# Substitutions in a minibinder against a Biomphalaria C-type lectin domain-containing protein

The target was a C-type lectin domain-containing protein from Biomphalaria.

Target sequence: MRSVSVALMVIFFVQGEDTERNSSRHSRQVIRERNKRYSTIGIWDVKCHRNEGFVIERQADVKMCLFWGLTRDFKIFSAAKADCEAKGARLGVFKGAEKMTILKRKGASAYRHIWIGLDDIKTEGTFVWHDGTILPPSEYRPLYFAENRPDNINGADCVHYSRDLMLLDDHPCHYTYNHVCEKLIS

Starting binder sequence: QSSFERMKQTPLLKQALDEYLYYMQRTPELRGGPPNIQDMLAFAKRNKGDEDFQELKDEVLKFA

Predicted structure:
Amino acid sequence: MRSVSVALMVIFFVQGEDTERNSSRHSRQVIRERNKRYSTIGIWDVKCHRNEGFVIERQADVKMCLFWGLTRDFKIFSAAKADCEAKGARLGVFKGAEKMTILKRKGASAYRHIWIGLDDIKTEGTFVWHDGTILPPSEYRPLYFAENRPDNINGADCVHYSRDLMLLDDHPCHYTYNHVCEKLIS
Amino acid sequence: QSSFERMKQTPLLKQALDEYLYYMQRTPELRGGPPNIQDMLAFAKRNKGDEDFQELKDEVLKFA
Repeated sequence: MRSVSVALMVIFFVQGEDTERNSSRHSRQVIRERNKRYSTIGIWDVKCHRNEGFVIERQADVKMCLFWGLTRDFKIFSAAKADCEAKGARLGVFKGAEKMTILKRKGASAYRHIWIGLDDIKTEGTFVWHDGTILPPSEYRPLYFAENRPDNINGADCVHYSRDLMLLDDHPCHYTYNHVCEKLIS
Repeated sequence: QSSFERMKQTPLLKQALDEYLYYMQRTPELRGGPPNIQDMLAFAKRNKGDEDFQELKDEVLKFA
């Protein structure tokens, strides 16, 4: 259990008052603000933890609910995608510097490269995150693709986090790698 | 018959070799040059966690 929930229950903010119940109104506002903070932080976290094997990853103000498939049961891209879907998740979508930092940080612990939710399978040269949004070429670097990537040699339509390049790399989809699943918490 | 051809008979070695050959193909200064086992192992060491790399090394030694 996360200590944040317990800490929020202990913190009281004294605000406002009415004439005959100044202390009572004061305590009520403190409890309300504590409960609001607890509710915002704790509910999302609890929902993520209900998913077996999923963990919360945090970087600055960003958090993700991830299953790290970092065992030696390596999968081709389609099998990795199917594994995530069987878990009610998708291959991880790492839009933005904070999410890419989460991916890079865990990448050092993987046995192999890590398949993620980015590919150009539908339309060659148009990379689409698995949330349906396009990654345009103007945004490839420095955040996402390694230098000289994508290069699309031999129909490299699938994207992984490269342990070697420490950035994203396009690769043939039939190679077997680690993967990561992302659960969207609503 | 090169040791690389014999290594392709093992699934573990086949993917490692195919990965290295693909890397050479994508790397202009390496394109067209002869592959060698020491360079393949150096490449694999950068791309694999320690246990996965050690397993590959052990398999390569069976062909030495």

All structures and effects on binding were computed rather than measured, and may be mistaken.

## Step 1: L17V and N47S

Binder residue L17, in helix 2, had no lasting contact with the target. N47, in helix 3, lay against target H113 and D164, and hydrogen-bonded to H113 and, through its backbone, to R163. The predicted effect of L17V with N47S was much stronger binding.

V17 also made no lasting contact, and S47 only grazed the target. These contacts did not explain the gain, and neither substitution could be credited alone. The variant became the parent sequence, the basis for further substitutions and comparisons.

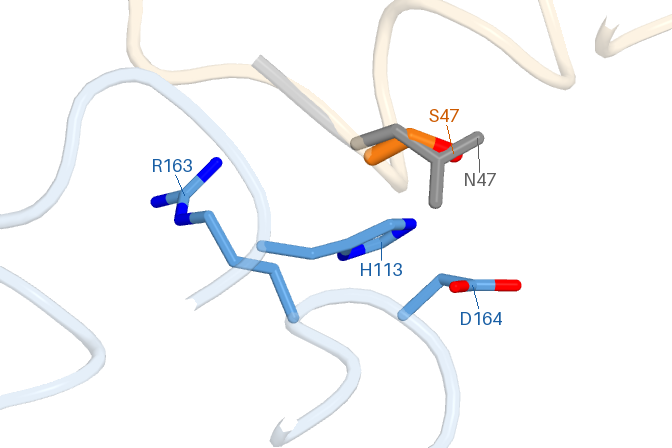
N47S beside target H113, R163 and D164, with the old side chain gray, the new one orange and target residues blue. In every panel, a dashed line is a polar contact in that particular model; the text follows the consensus of the predictions, so the two can differ.

## Step 2: R26K and D52P

Binder R26, in helix 2, formed salt bridges with target D151, D169 and D170 and hydrogen-bonded to the D170 backbone. Binder D52, in helix 4, paired with target R72 and R112 and touched F74 and Y111. With R26K and D52P, predicted binding went down sharply.

The variant could not be placed reliably on the target. Lysine keeps the charge but may not span an aspartate cluster as arginine's guanidinium group does, and proline may have distorted helix 4.

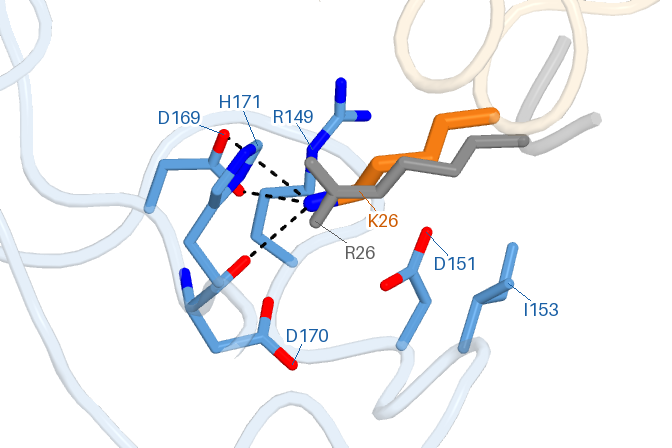
R26K with target R149, D151, I153, D169, D170 and H171.

## Step 3: E19K and Q25M

In binder helix 2, E19 rested against target Y175 and Y177 and hydrogen-bonded to the latter, while Q25 only brushed target I153. Given E19K and Q25M, affinity was expected to decrease greatly.

No dependable binding pose emerged. Lysine cannot accept a hydrogen bond from a tyrosine hydroxyl as glutamate can, which may have mattered, although the effect of Q25M was not separated.

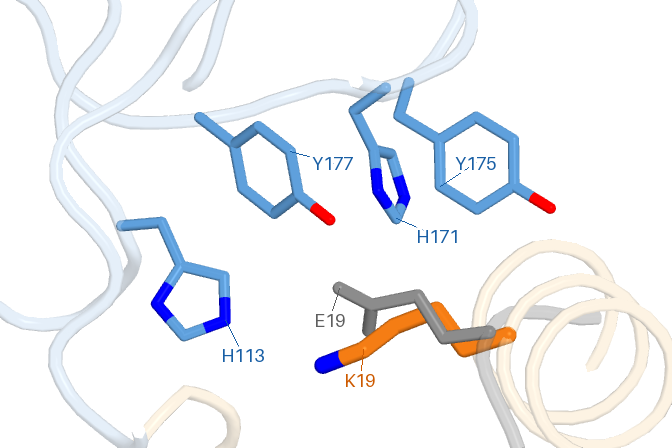
E19K with target H113, H171, Y175 and Y177.

## Step 4: S47N and G49I

Binder S47 touched the target only lightly, and loop residue G49 shared a backbone-to-backbone hydrogen bond with target Y111. The variant carrying S47N and G49I was predicted to bind far more weakly than the parent sequence.

N47 lay against target D164, while I49 lost the Y111 bond and merely grazed target R112. Binder Q15 and D52 also lost their packing against target Y175 and Y111, respectively. Branched isoleucine may have disfavored a loop shape available to glycine, but the restored asparagine could also have contributed.

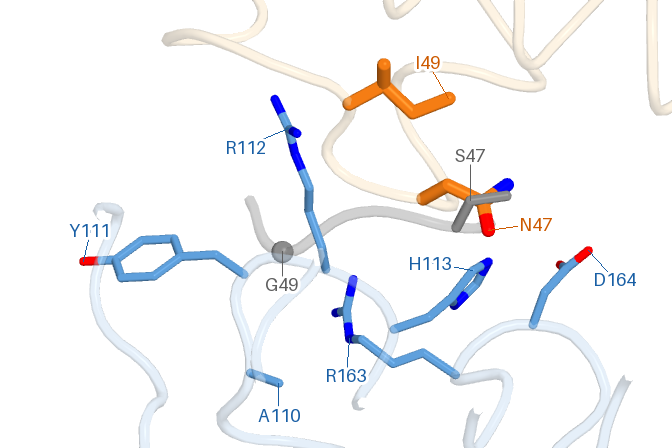
S47N and G49I with target A110, Y111, R112, H113, R163 and D164.

## Step 5: Q15M and S47Y

Binder Q15, in helix 2, leaned on target Y175 and hydrogen-bonded to the side chain and backbone of T176; binder S47 made only glancing contacts. For Q15M with S47Y, the computed result was much weaker binding.

The modelled placement was uncertain. Methionine lacks glutamine's hydrogen-bonding amide, and tyrosine may have been too bulky for position 47.

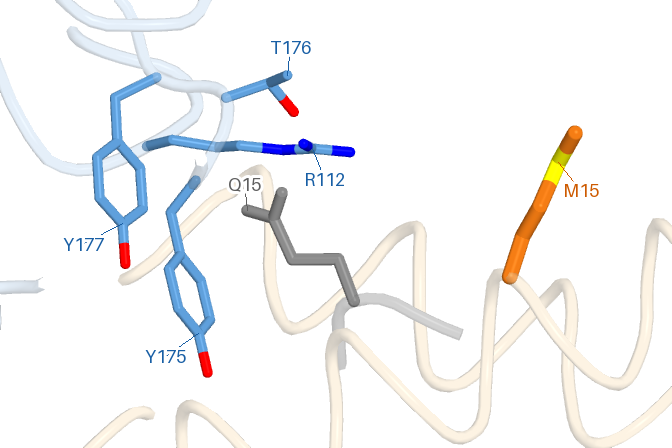
Q15M, superimposed on the parent sequence's pose, with target R112, Y175, T176 and Y177.

## Step 6: S47F and D52A

Binder S47 sat near target H113, R163 and D164, and binder D52 formed salt bridges with target R72 and R112. With S47F and D52A, computed binding fell steeply.

No trustworthy pose was obtained. As in step 5, an aromatic ring at position 47 may have crowded the interface, although alanine also removed the carboxylate and most of the side chain at position 52.

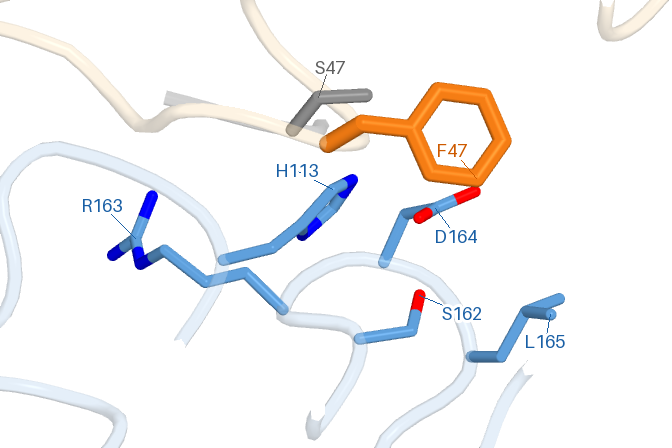
S47F, superimposed on the parent sequence's pose, with target H113, S162, R163, D164 and L165.

## Step 7: K48R and D52H

Binder loop residue K48 hydrogen-bonded through its backbone to target R163 and lay near the like charge of target R112. Binder D52 contacted target R72, F74, Y111 and R112. After K48R and D52H, affinity was expected to stay about the same.

R48 reproduced the lysine's contacts. H52 lost the salt bridges but kept the packing and hydrogen-bonded to target R112, while binder E51 lost contact with target Y111. A negative charge at position 52 thus seemed dispensable in this combination. Neither substitution was carried forward.

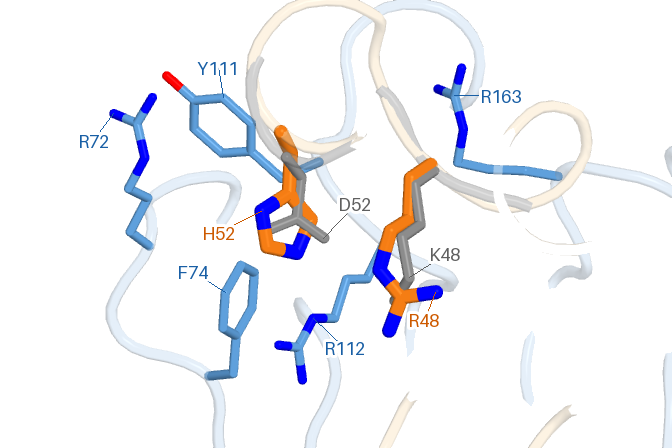
D52H and K48R with target R72, F74, Y111, R112 and R163.

## Step 8: G33Q and F43K

Binder G33, in a loop, had no persistent target contact, and F43, in helix 3, scarcely reached target D164. For the variant with G33Q and F43K, modelled binding was stronger than that of the parent sequence.

K43 formed a salt bridge with target D164, and binder R46 gained one too, whereas Q33 stayed out of steady contact. Placing a positive charge beside the aspartate was the plausible cause, though F43K was not tested alone. Both substitutions entered the parent sequence.

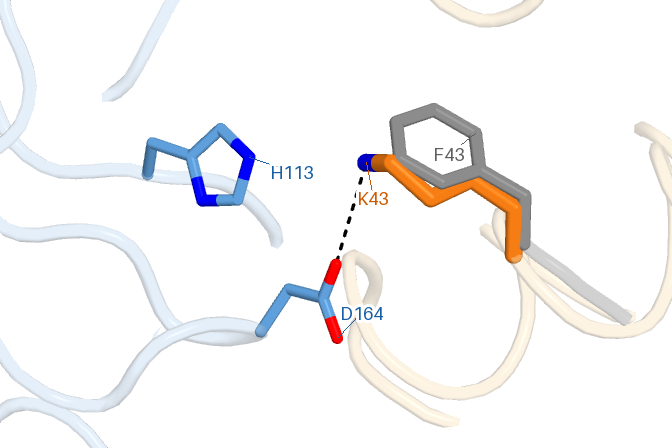
F43K with target H113 and D164.

## Step 9: Y22H and K48Y

Binder Y22, in helix 2, hydrogen-bonded to the backbone of target I153 and lay against H171 and P172. Binder K48 made its backbone bond to target R163. The expected effect of Y22H with K48Y was weaker binding.

H22 touched target I153 and P172 and bonded to N154, but lost the I153 backbone bond and the H171 contact. Y48 kept the R163 bond and rested on target R112. The shorter reach of histidine may have accounted for the decline.

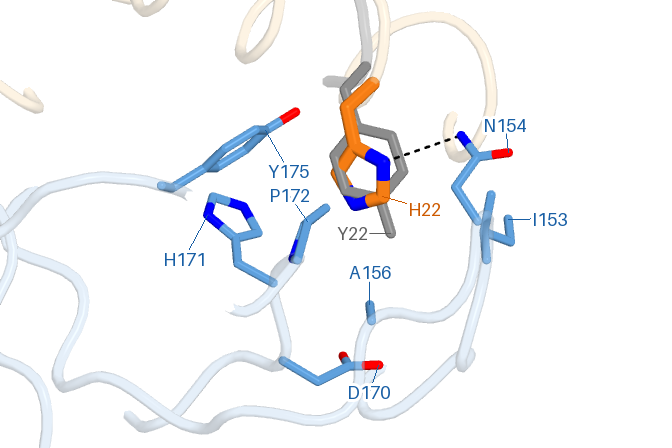
Y22H with target residues including I153, N154, H171 and P172.

## Step 10: E19L and R46N

Binder E19 engaged target Y175 and Y177, while R46, in helix 3, lay against target D164 in a salt bridge. With E19L and R46N, predicted binding went down markedly.

The binder's position could not be established. Leucine cannot hydrogen-bond through its side chain, and asparagine is short and neutral, so polar contacts may have been lost at both sites.

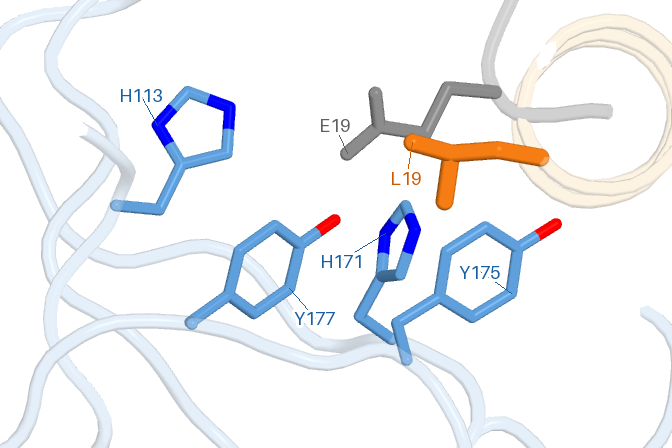
E19L, superimposed on the parent sequence's pose, with target H113, H171, Y175 and Y177.

## Step 11: D52V and D58R

In binder helix 4, D52 paired with target R72 and R112 and touched F74 and Y111, whereas D58 had no stable target contact. With D52V and D58R, affinity was expected to increase.

V52 packed against target Y111 alone, and R58 made no stable contact. Binder S47 gained a hydrogen bond to target D164, binder K48 no longer lay near target R112, and binder E51 lost its packing on Y111. Nonpolar contact and reduced repulsion may have outweighed the lost salt bridges, although a longer-range effect of D58R remained possible. Both substitutions joined the parent sequence.

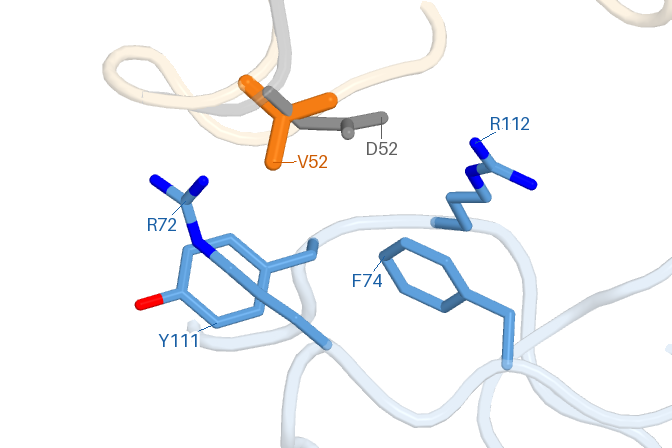
D52V with target R72, F74, Y111 and R112.

## Step 12: E19F and E51W

Binder E19 contacted target Y175 and Y177. Binder E51, in helix 4, formed a salt bridge with target R72 and a hydrogen bond with Y111. The variant bearing E19F and E51W was computed to bind much more weakly than the parent sequence.

Its pose was too uncertain for contacts to be assigned. Large aromatic rings probably could not replace the polar interactions of the glutamates.

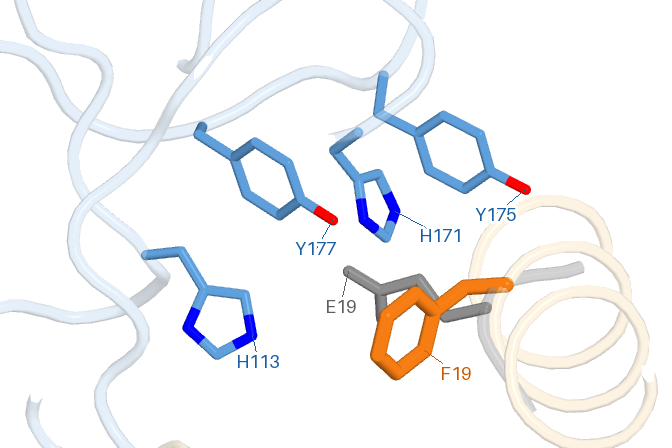
E19F, superimposed on the parent sequence's pose, with target H113, H171, Y175 and Y177.

## Step 13: E19I and R46H

Binder E19 hydrogen-bonded to target Y177, and binder R46 now touched target D164 without a salt bridge. The predicted consequence of E19I with R46H was far weaker binding.

No reliable arrangement of the complex was found. As in step 10, a nonpolar residue at position 19 came with a shorter one at 46, and either could have been responsible.

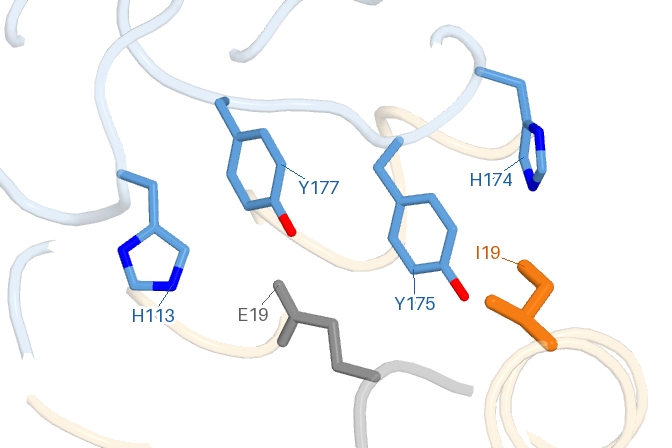
E19I, superimposed on the parent sequence's pose, with target H113, H174, Y175 and Y177.

## Step 14: Y22N and E51R

Binder Y22 nestled against target I153, N154, H171 and P172 and bonded to the I153 backbone, while binder E51 paired with target R72. With Y22N and E51R, modelled binding dropped greatly.

The variant had no well-defined pose. Asparagine probably gave up much of the ring's packing, and arginine at position 51 would have faced the like charge of target R72.

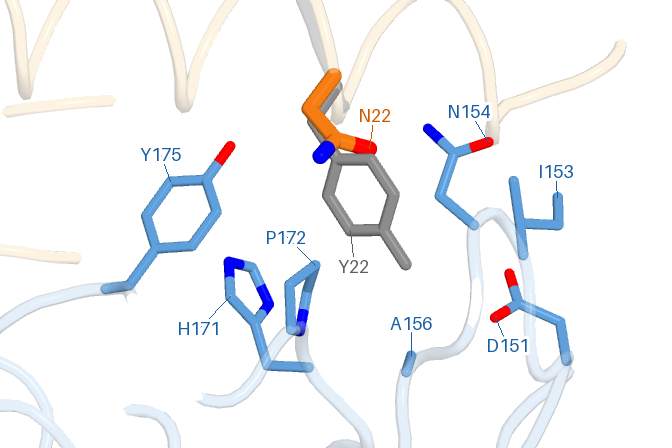
Y22N, superimposed on the parent sequence's pose, with target residues including I153, N154, H171 and P172.

## Step 15: E19H and S47T

Binder E19 lay against target Y175 and Y177, bonding to the latter, and binder S47 hydrogen-bonded to target D164. Given E19H and S47T, a large decrease in affinity was expected.

H19 retained the Y175 contact and the Y177 hydrogen bond but no longer packed against Y177. T47 exchanged the D164 bond for packing against target H113 and D164 and a backbone bond to R163, resembling the original N47. These modest shifts did not fully explain the size of the loss.

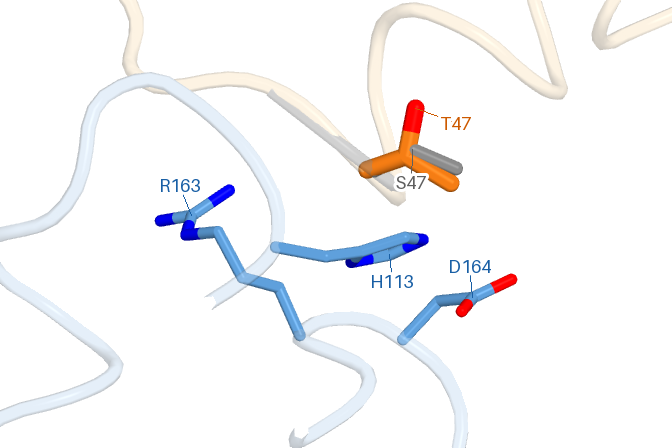
S47T with target H113, R163 and D164.

## Step 16: Y22R and G49R

Binder Y22 covered target I153, N154, H171 and P172, and binder G49 bonded to the backbone of target Y111. For the variant with Y22R and G49R, predicted binding was weaker than that of the parent sequence.

R22 bonded to the backbones of target I153 and D170 but packed only against P172. R49 kept the backbone bond, touched target A110 and Y111, and added hydrogen bonds to Y111 and the S109 backbone. However, binder D18 lost its contacts with target Y175, and binder Q25 its packing on target I153. Poorer seating of helix 2 may have outweighed the added bonds.

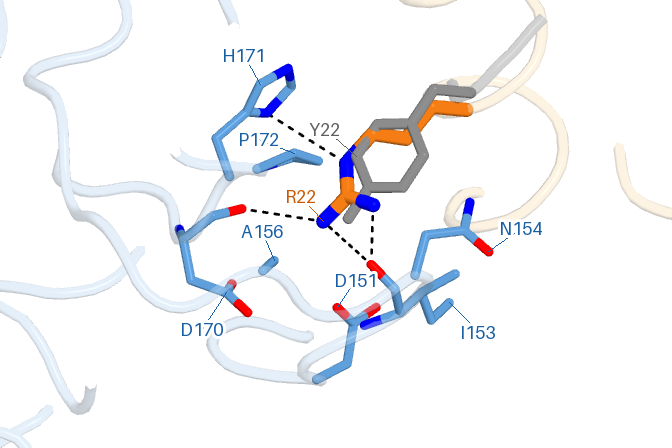
Y22R with target residues including I153, N154, D170, H171 and P172.

## Step 17: E19R and E51R

Binder E19 engaged target Y175 and Y177, and binder E51 engaged target R72 and Y111. The predicted effect of E19R with E51R was much weaker binding.

No credible pose resulted. Reversing both charges probably disrupted the Y177 hydrogen bond and turned attraction to target R72 into repulsion.

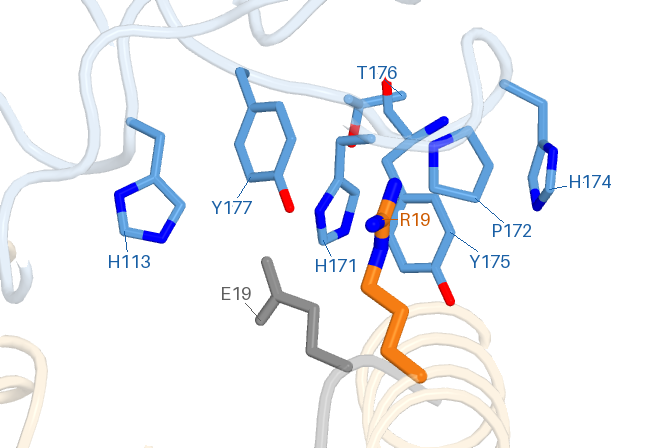
E19R, superimposed on the parent sequence's pose, with target residues including H171, Y175 and Y177.

## Final design and target preferences

The best design came from step 11 and carried L17V, G33Q, F43K, N47S, D52V and D58R. It was predicted to bind far more strongly than the starting binder, and its interface was modelled with confidence.

Final binder sequence: QSSFERMKQTPLLKQAVDEYLYYMQRTPELRGQPPNIQDMLAKAKRSKGDEVFQELKREVLKFA

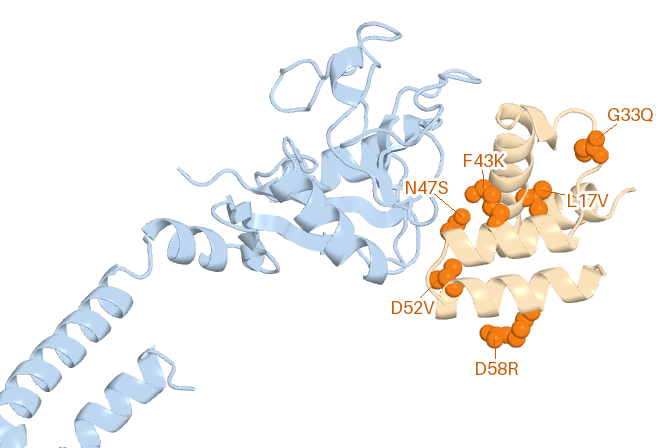
The final complex, with the target pale blue, the binder pale orange and side chains that differ from the start as orange spheres.

Because substitutions came in pairs, preferences at single positions remained inferences. On binder helix 2, the predictions favored an amide at Q15 for target T176, glutamate at 19 for target Y175 and Y177, tyrosine at 22 for the surface around target I153 and P172, and arginine at 26 for target D151, D169 and D170. Every variant that replaced E19 fared far worse.

Around target D164, they favored the basic binder residues K43 and R46 and a small, polar serine at 47. In the following loop, binder K48 and G49 bonded through their backbones to target R163 and Y111. On helix 4, the favored design kept acidic E51 and E55 facing target R72, while a compact, uncharged valine served at 52 against target Y111.

The predictions disfavored variants with anything larger than serine at binder position 47, bulky residues at 49, shorter residues at 46, arginine or tryptophan at 51, or proline within helix 4. They also argued against trading the packing of helix 2 for additional hydrogen bonds.